# Mutating a minibinder against UPF0235 protein D6749_13015

Our target is the UPF0235 protein D6749_13015 from Chloroflexota.

Target sequence: MNRKLEQFNITDRRHGAAFAVRIVTRAPRNEVVGIQEDGCVKIRLTASPAEGQANIALIKFLSARLGVPEGALEIVAGQDRRDKMVSVEGMSVEEVEARLQPDEGAVDDDSE

Starting minibinder: SLENMSPLERGPVEWAKIMVEEFEKAKKKAKTEEELKEARKIVLEKMVKILSDEQFEELKKLLQ

Predicted structure:
Amino acid sequence: MNRKLEQFNITDRRHGAAFAVRIVTRAPRNEVVGIQEDGCVKIRLTASPAEGQANIALIKFLSARLGVPEGALEIVAGQDRRDKMVSVEGMSVEEVEARLQPDEGAVDDDSE
Amino acid sequence: SLENMSPLERGPVEWAKIMVEEFEKAKKKAKTEEELKEARKIVLEKMVKILSDEQFEELKKLLQ
């Protein structure tokens, strides 16, 4: 087992930041709500809850917000869930946090 | 320490904790070394893109 795990080498490793998101679909607008106690960034998306649509919308939103091409982003876990793990190439976690601050007027009042 | 960690860094750590819990369940059910190796592989494949190098080495130690 360890030898196969050693074959999970540097080419498979994270090349930037990874962060958790929690999505709320069918929202009135795309917006960042804030970072939750568990470290997830809560994000509202207008997209349908169908995971294919929500995932596409999430990547487009993050691309615009972080200022990176969509190809620099990947949903690495949670593709079928509201809680997802996203990786971004070429950006530190501090840079991501700075760019994912709450939008003005966003209120954390979802009951979902 | 979690106290000195950026809020966003907590997300990968929480996911790692969940994965270790799932591994421990699979370990209790495993009847062969092959089943145990597969359970470890599944967790490591999920986490290799999520954790920093240091965190990933710590995870590997926890899955032994």
């Amino acid at each position: 087992m360890n030898r196969k795990l050693e074959q999970f080498n540097i080419t498979d490793r994270r090349h930037g930041a990874a962060f958790a998101v929690r999505i709320v679909t069918r929202a009135p607008r795309n917006e960042v709500v804030g970072i939750q106690e568990d470290g997830c960034v809560k994000i509202r998306l207008t997209a349908s809850p169908a995971e294919g649509q929500a995932n596409i919308a999430l990547i487009k939103f993050l691309s615009a917000r972080l200022g990176v091409p969509e190809g620099a982003l990947e949903i690495v876990a949670g593709q079928d869930r509201r809680d997802k793990m996203v990786s971004v190439e070429g950006m530190s976690v501090e840079e991501v946090e700075a760019r994912l601050q709450p939008d003005e007027g966003a209120v954390d009042d979802d009951s979902e | 320490s979690l106290e000195n960690m950026s809020p966003l860094e907590r997300g990968p750590v929480e996911w790692a904790k969940i994965m270790v819990e799932e591994f421990e369940k699979a370990k209790k059910k495993a009847k062969t070394e092959e089943e145990l190796k597969e359970a470890r592989k599944i967790v490591l494949e999920k986490m290799v893109k999520i954790l920093s190098d240091e965190q990933f080495e710590e995870l590997k130690k926890l899955l032994q």

Every structure and binding outcome we discuss is a computational prediction, not a measurement.

## K37M+K49L

We change the binder by K37M+K49L, and predicted binding is impaired. Lys49, on binder helix 2, forms a salt bridge with target Glu74 and lies against target Val76, while binder Lys37 has no lasting partner. The mutant cannot be placed reliably on the target, perhaps because leucine cannot pair with an acid. The starting design remains the current lead.

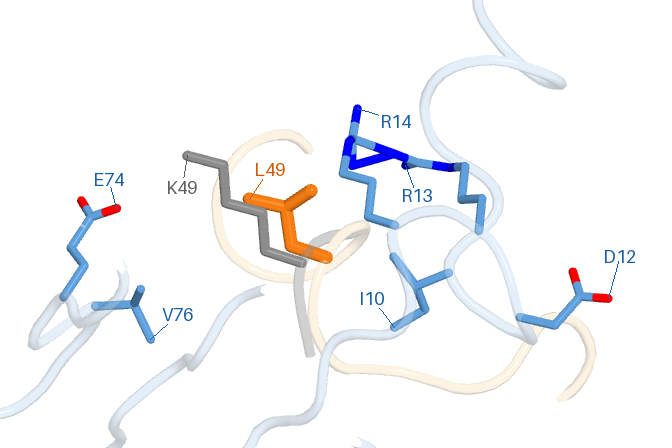
K49L near target Glu74 and Val76, with the old side chain gray, the new one orange and target residues blue. Throughout, dashed lines are the polar contacts of just the one model drawn; some don't hold up in repeat predictions, and the text doesn't count them.

## R10Y+L44R

The R10Y+L44R mutant, set against the current lead, is predicted to bind more weakly. Arg10, on binder helix 1, only grazes target Glu37, Asp38 and Gly39, while binder Leu44 rests on target Leu5. No clear binding mode remains. A charge may disturb that leucine pairing, though either mutation could be responsible.

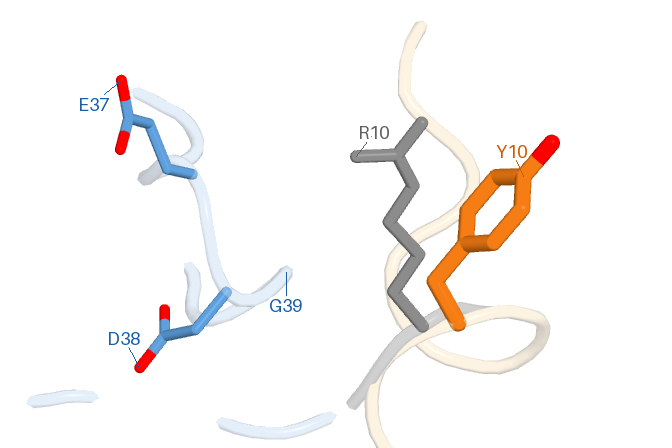
R10Y beside target Glu37, Asp38 and Gly39.

## G11S+K49Y

When we apply G11S+K49Y, binding is expected to weaken. Binder Gly11 skims target Ala20, Asp38, Gly39 and Met85, but the mutant's placement is too uncertain to tell us what serine does there. Tyrosine removes the charge facing target Glu74, which again hints that the salt bridge matters.

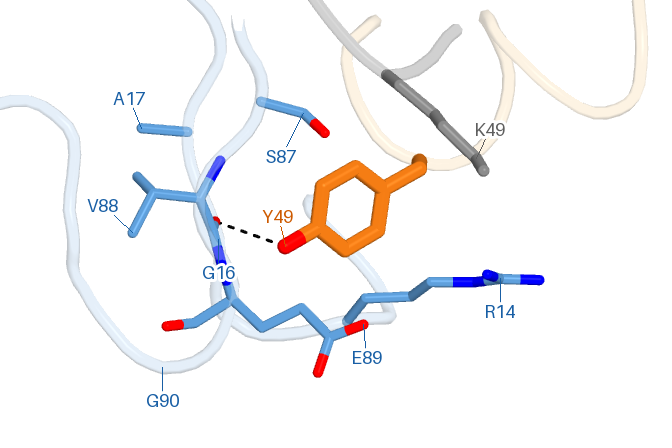
K49Y with target Arg14, Ser87 and Glu89.

## W15T+V48A

With W15T+V48A, the predicted hold on the target is looser. Binder Trp15 spreads across target Ala77, Asp83, Lys84 and Met85, and binder Val48 meets target Phe8 and Arg13. Both side chains shrink, and no dependable complex emerges. Threonine is probably too small to cover those strands as tryptophan does.

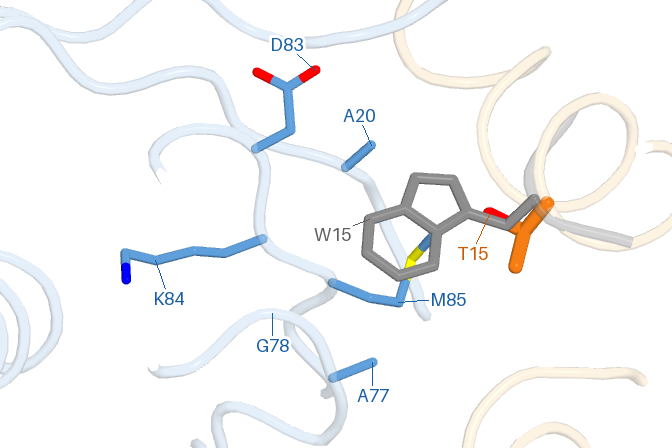
W15T with target Ala77, Asp83, Lys84 and Met85.

## G11E+V48A

We change the binder by G11E+V48A, and predicted binding is greatly enhanced. Where glycine hardly reached, binder Glu11 now presses against target Ala20, Asp38 and Gly39. With an acid among those partners, added surface is a likelier explanation than charge attraction. Binder Ala48 gives up valine's contacts.

The whole binder shifts. Its Pro12 and Ile50 gain target Ala18, its Ser6 and Pro7 leave target Glu97, and its Leu8 leaves target Val41. Neither mutation is tested alone, and we carry both forward in the new lead.

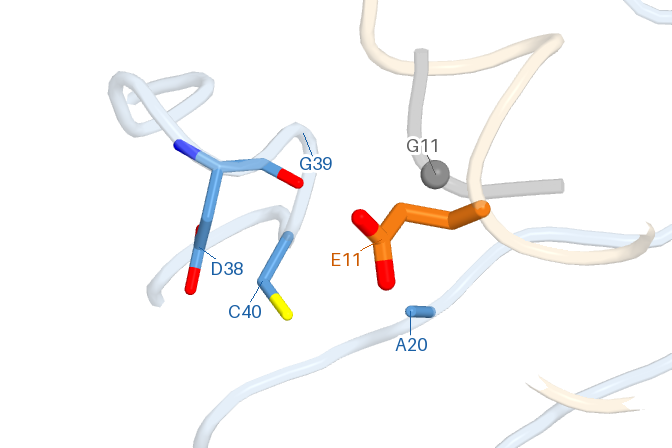
G11E with target Ala20, Asp38, Gly39 and Cys40.

## M19W+E24M

Against the current lead, M19W+E24M is predicted to be a far weaker binder. On binder helix 1, Met19 just brushes target Ala77, and Glu24 makes no regular contact. The mutant finds no convincing position, and those sparse contacts do not tell us why.

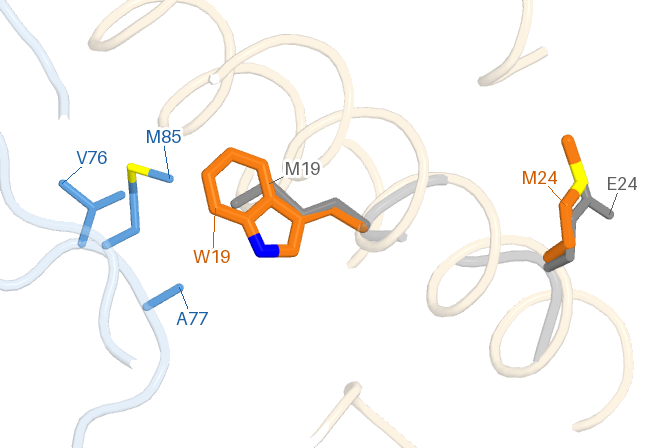
M19W+E24M with target Val76, Ala77 and Met85.

## E9Q+E11P+K37R

When E9Q+E11P+K37R is applied, we expect binding to weaken sharply. Binder Glu9 lies on target Val93, binder Glu11 fills its new site, and binder Lys37 is still unengaged. Glutamine might ease repulsion from nearby target Glu94, yet the complex becomes ill defined. Proline is a plausible cause, since it removes the glutamate side chain and can distort a helix.

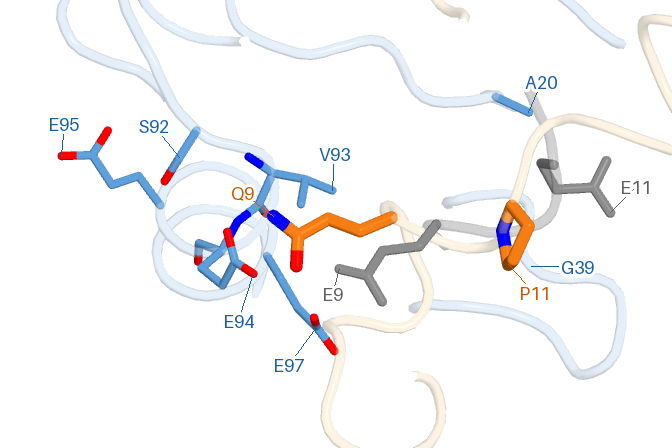
E9Q+E11P with target Ala20, Gly39, Val93 and Glu94.

## E9Y+I50F+D53Q

Now take E9Y+I50F+D53Q: the modelled hold is looser. The binder sits differently, with its Tyr9 only skimming target Val93. Its Ile50 lay against target Ala18, Val76 and Met85, whereas Phe50 meets target Ala17, Ala18 and Ser87, so the ring may fit the original site poorly. Binder position 53 has no persistent contact in either design.

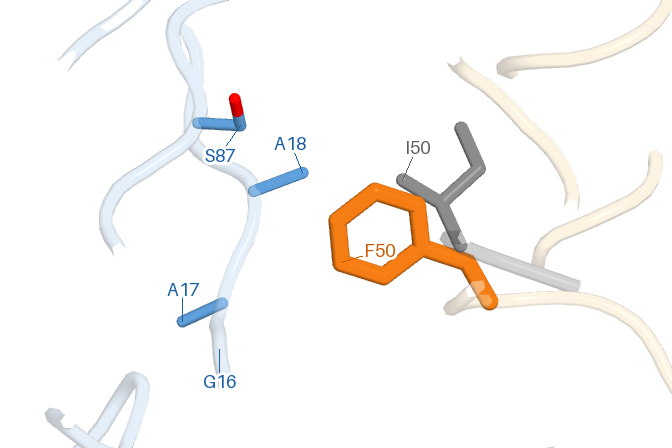
I50F with target Ala17, Ala18 and Ser87.

## K37R+S52T

We change the binder by K37R+S52T, and predicted binding improves. Thr52, in a binder loop, lightly touches target Arg14, where serine had no stable contact. Binder Arg37, like the lysine, has no regular partner. These contacts hardly explain the gain, but the mutant becomes the current lead.

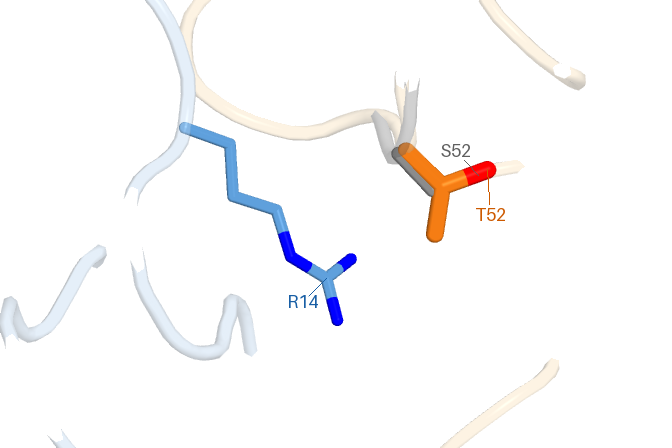
S52T beside target Arg14.

## M5L+I18R+E45K

The M5L+I18R+E45K mutant is predicted to bind more strongly than the current lead. None of these positions consistently touches the target, before or after. Elsewhere, binder Trp15 gains target Gly78, and binder Lys49 loses its packing against target Glu74. The benefit may be indirect, and we keep all three mutations.

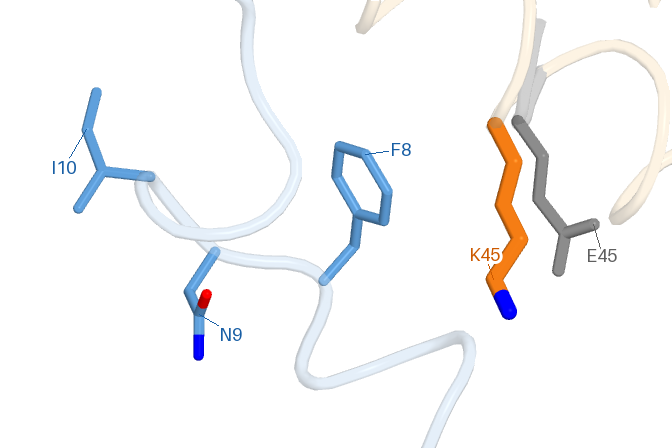
E45K with target Phe8, Asn9 and Ile10.

## K41L+T52W

When we apply K41L+T52W, binding is expected to weaken. Binder Trp52 leans on target Arg14, which threonine only grazed, while binder position 41 stays unengaged. More contact does not guarantee a better design, and the reason for this loss is unclear.

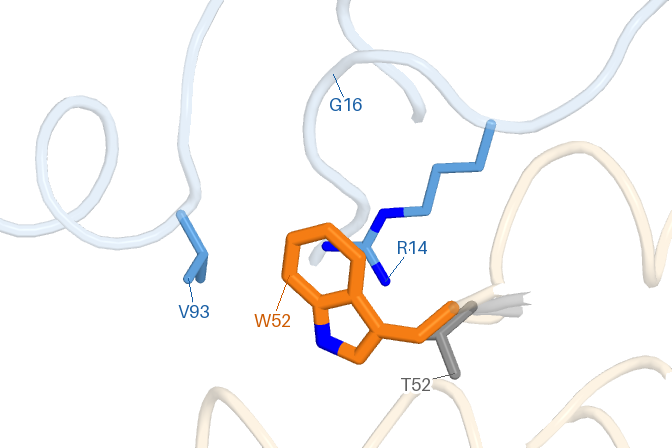
T52W with target Arg14, Gly16 and Val93.

## K41S+D53Y

With K41S+D53Y, the predicted hold is much looser. In the current lead, Asp53 on binder helix 3 forms a salt bridge with target Arg13, and binder Lys41 has no fixed partner. The mutant has no trustworthy placement, plausibly because tyrosine lacks the negative charge that suits arginine.

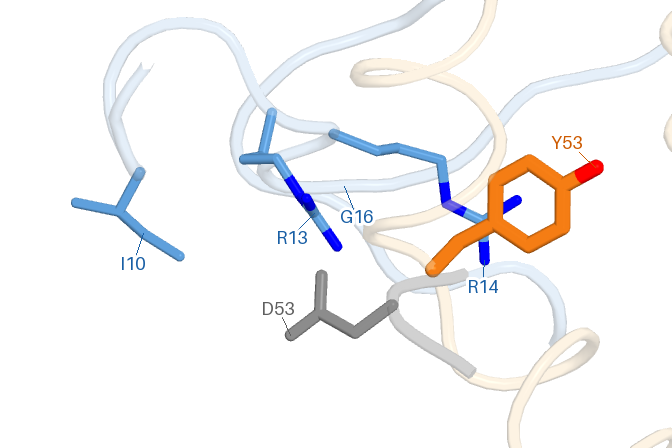
D53Y with target Arg13 and Arg14.

## P7N+P12D+K46I

We change the binder by P7N+P12D+K46I, and predicted binding is severely impaired. Binder Pro7 brushes the target around Asp38, binder Pro12 sits on target Ala18 and Met85, and binder Lys46 lies along target Val76. No definite arrangement survives. An aspartate on the nonpolar site under Pro12 could be costly, though we cannot separate the three effects.

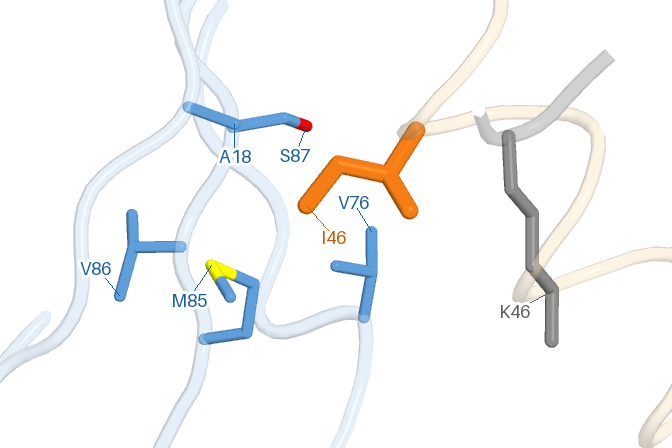
K46I with target Ala18, Val76 and Met85.

## I50F+F56I

Set against the current lead, I50F+F56I is predicted to bind far more weakly. Binder Ile50 nestles against target Ala18, Val76 and Met85, with a backbone hydrogen bond to target Arg14, while binder Phe56 covers target Arg13. The mutant's position is unresolved. Phenylalanine again looks ill suited to position 50, although losing the ring beside the arginine may also matter.

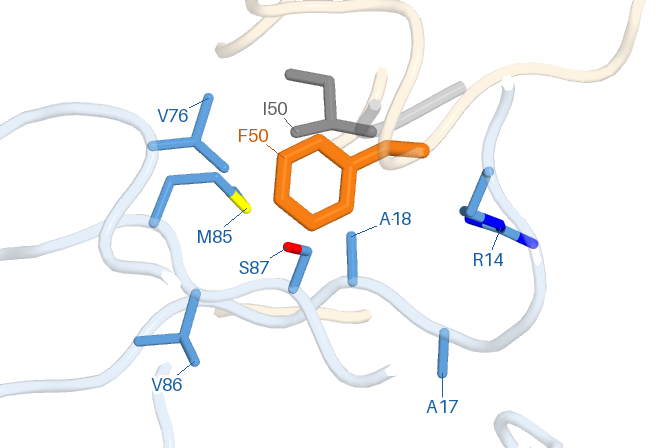
I50F with target Arg14, Ala18, Val76 and Met85.

## E14L+M19W

When E14L+M19W is applied, we expect binding to strengthen. Binder Trp19 settles onto target Ala77, which methionine scarcely reached, while binder position 14 stays out of regular contact. Binder Leu8 gains target Glu97, and binder Arg40 gains target Leu5. Meanwhile, binder Trp15 loses target Gly78, and binder Arg37 nears the similarly charged target Lys4.

The larger ring may help, but M19W fared badly alongside E24M in an earlier lead, so context seems to matter. Both mutations enter the current lead.

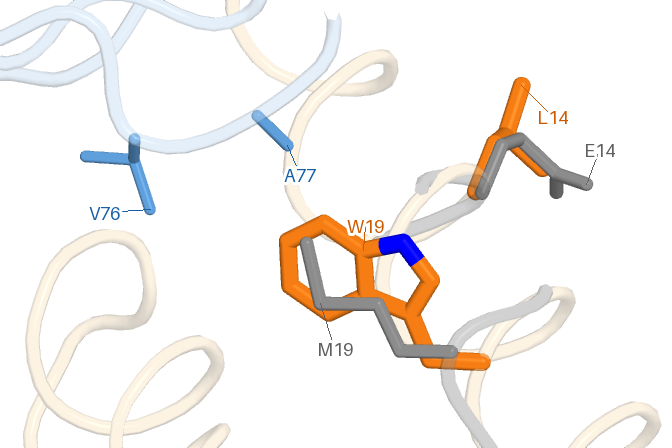
E14L+M19W with target Val76 and Ala77.

## E9W+P12M

Now take E9W+P12M: the computed hold is far looser. Binder Glu9 rests on target Val93, and binder Pro12 on target Ala18 and Met85. Although the like charge near target Glu94 is gone, the mutant cannot be positioned with confidence. Bulkier side chains may keep helix 1 from seating closely.

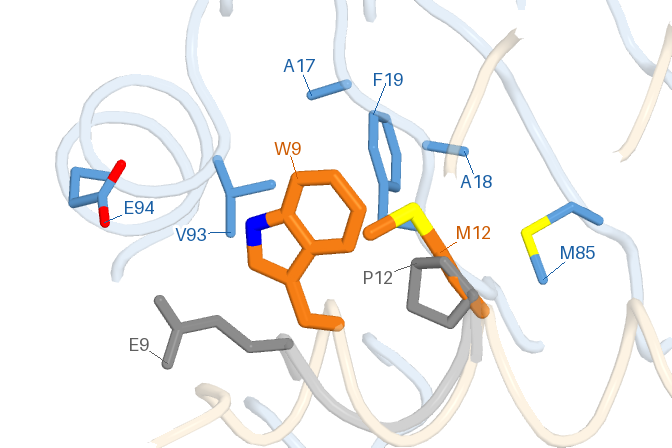
E9W+P12M with target Ala18, Met85, Val93 and Glu94.

## P12F+W15M

We change the binder by P12F+W15M, and predicted binding suffers greatly. Binder Pro12 and Trp15 both meet target Met85 and its neighbours on the strands, and without them no reliable complex appears. The replacements are hydrophobic too, which suggests that this surface needs a particular shape.

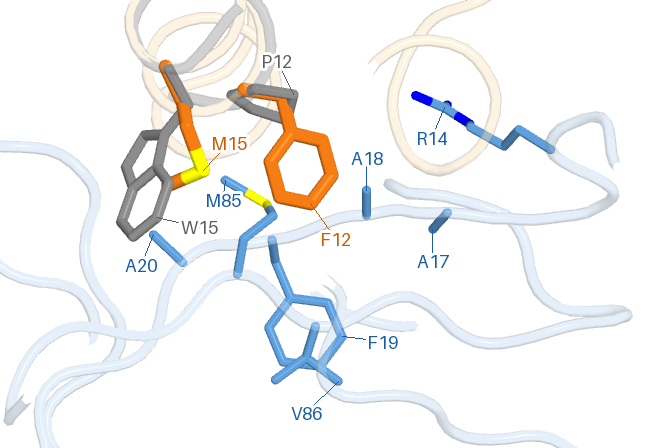
P12F+W15M with target Ala18, Ala20 and Met85.

## What this target wants from a binder

Our best design carries M5L+G11E+E14L+I18R+M19W+K37R+E45K+V48A+S52T. It is predicted to bind far better than the start, through a confidently modelled interface.

Final sequence: SLENLSPLEREPVLWAKRWVEEFEKAKKKAKTEEELREARKIVLKKMAKILTDEQFEELKKLLQ

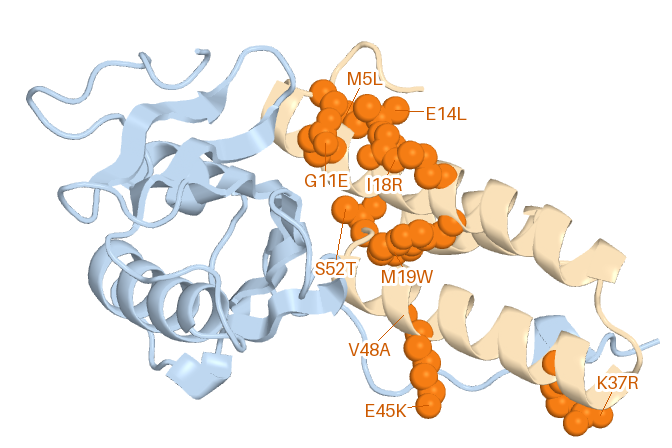
The final complex, with the target pale blue, the binder pale orange and side chains that differ from the start as orange spheres.

On binder helix 1, the predictions favor close packing: Leu8 against target Phe19 and Ile35, Glu11 reaching target Ala20, Asp38 and Gly39, and compact Pro12 on target Ala18 and Met85. The broad rings of binder Trp15 and Trp19 cover the strands around target Ala77.

On helices 2 and 3, they favor aliphatic side chains, with binder Leu44 on target Leu5 and Phe8, and binder Ile50 on target Ala18, Val76 and Met85. They also favor complementary charges, pairing binder Lys49 with target Glu74 and binder Asp53 with target Arg13, an arginine that also meets the ring of binder Phe56.

They argue against removing those charges, shrinking Trp15, or giving the binder proline at 11, bulk or charge at 12, arginine at 44 or phenylalanine at 50. Because every mutant combines mutations, each of these preferences remains an inference.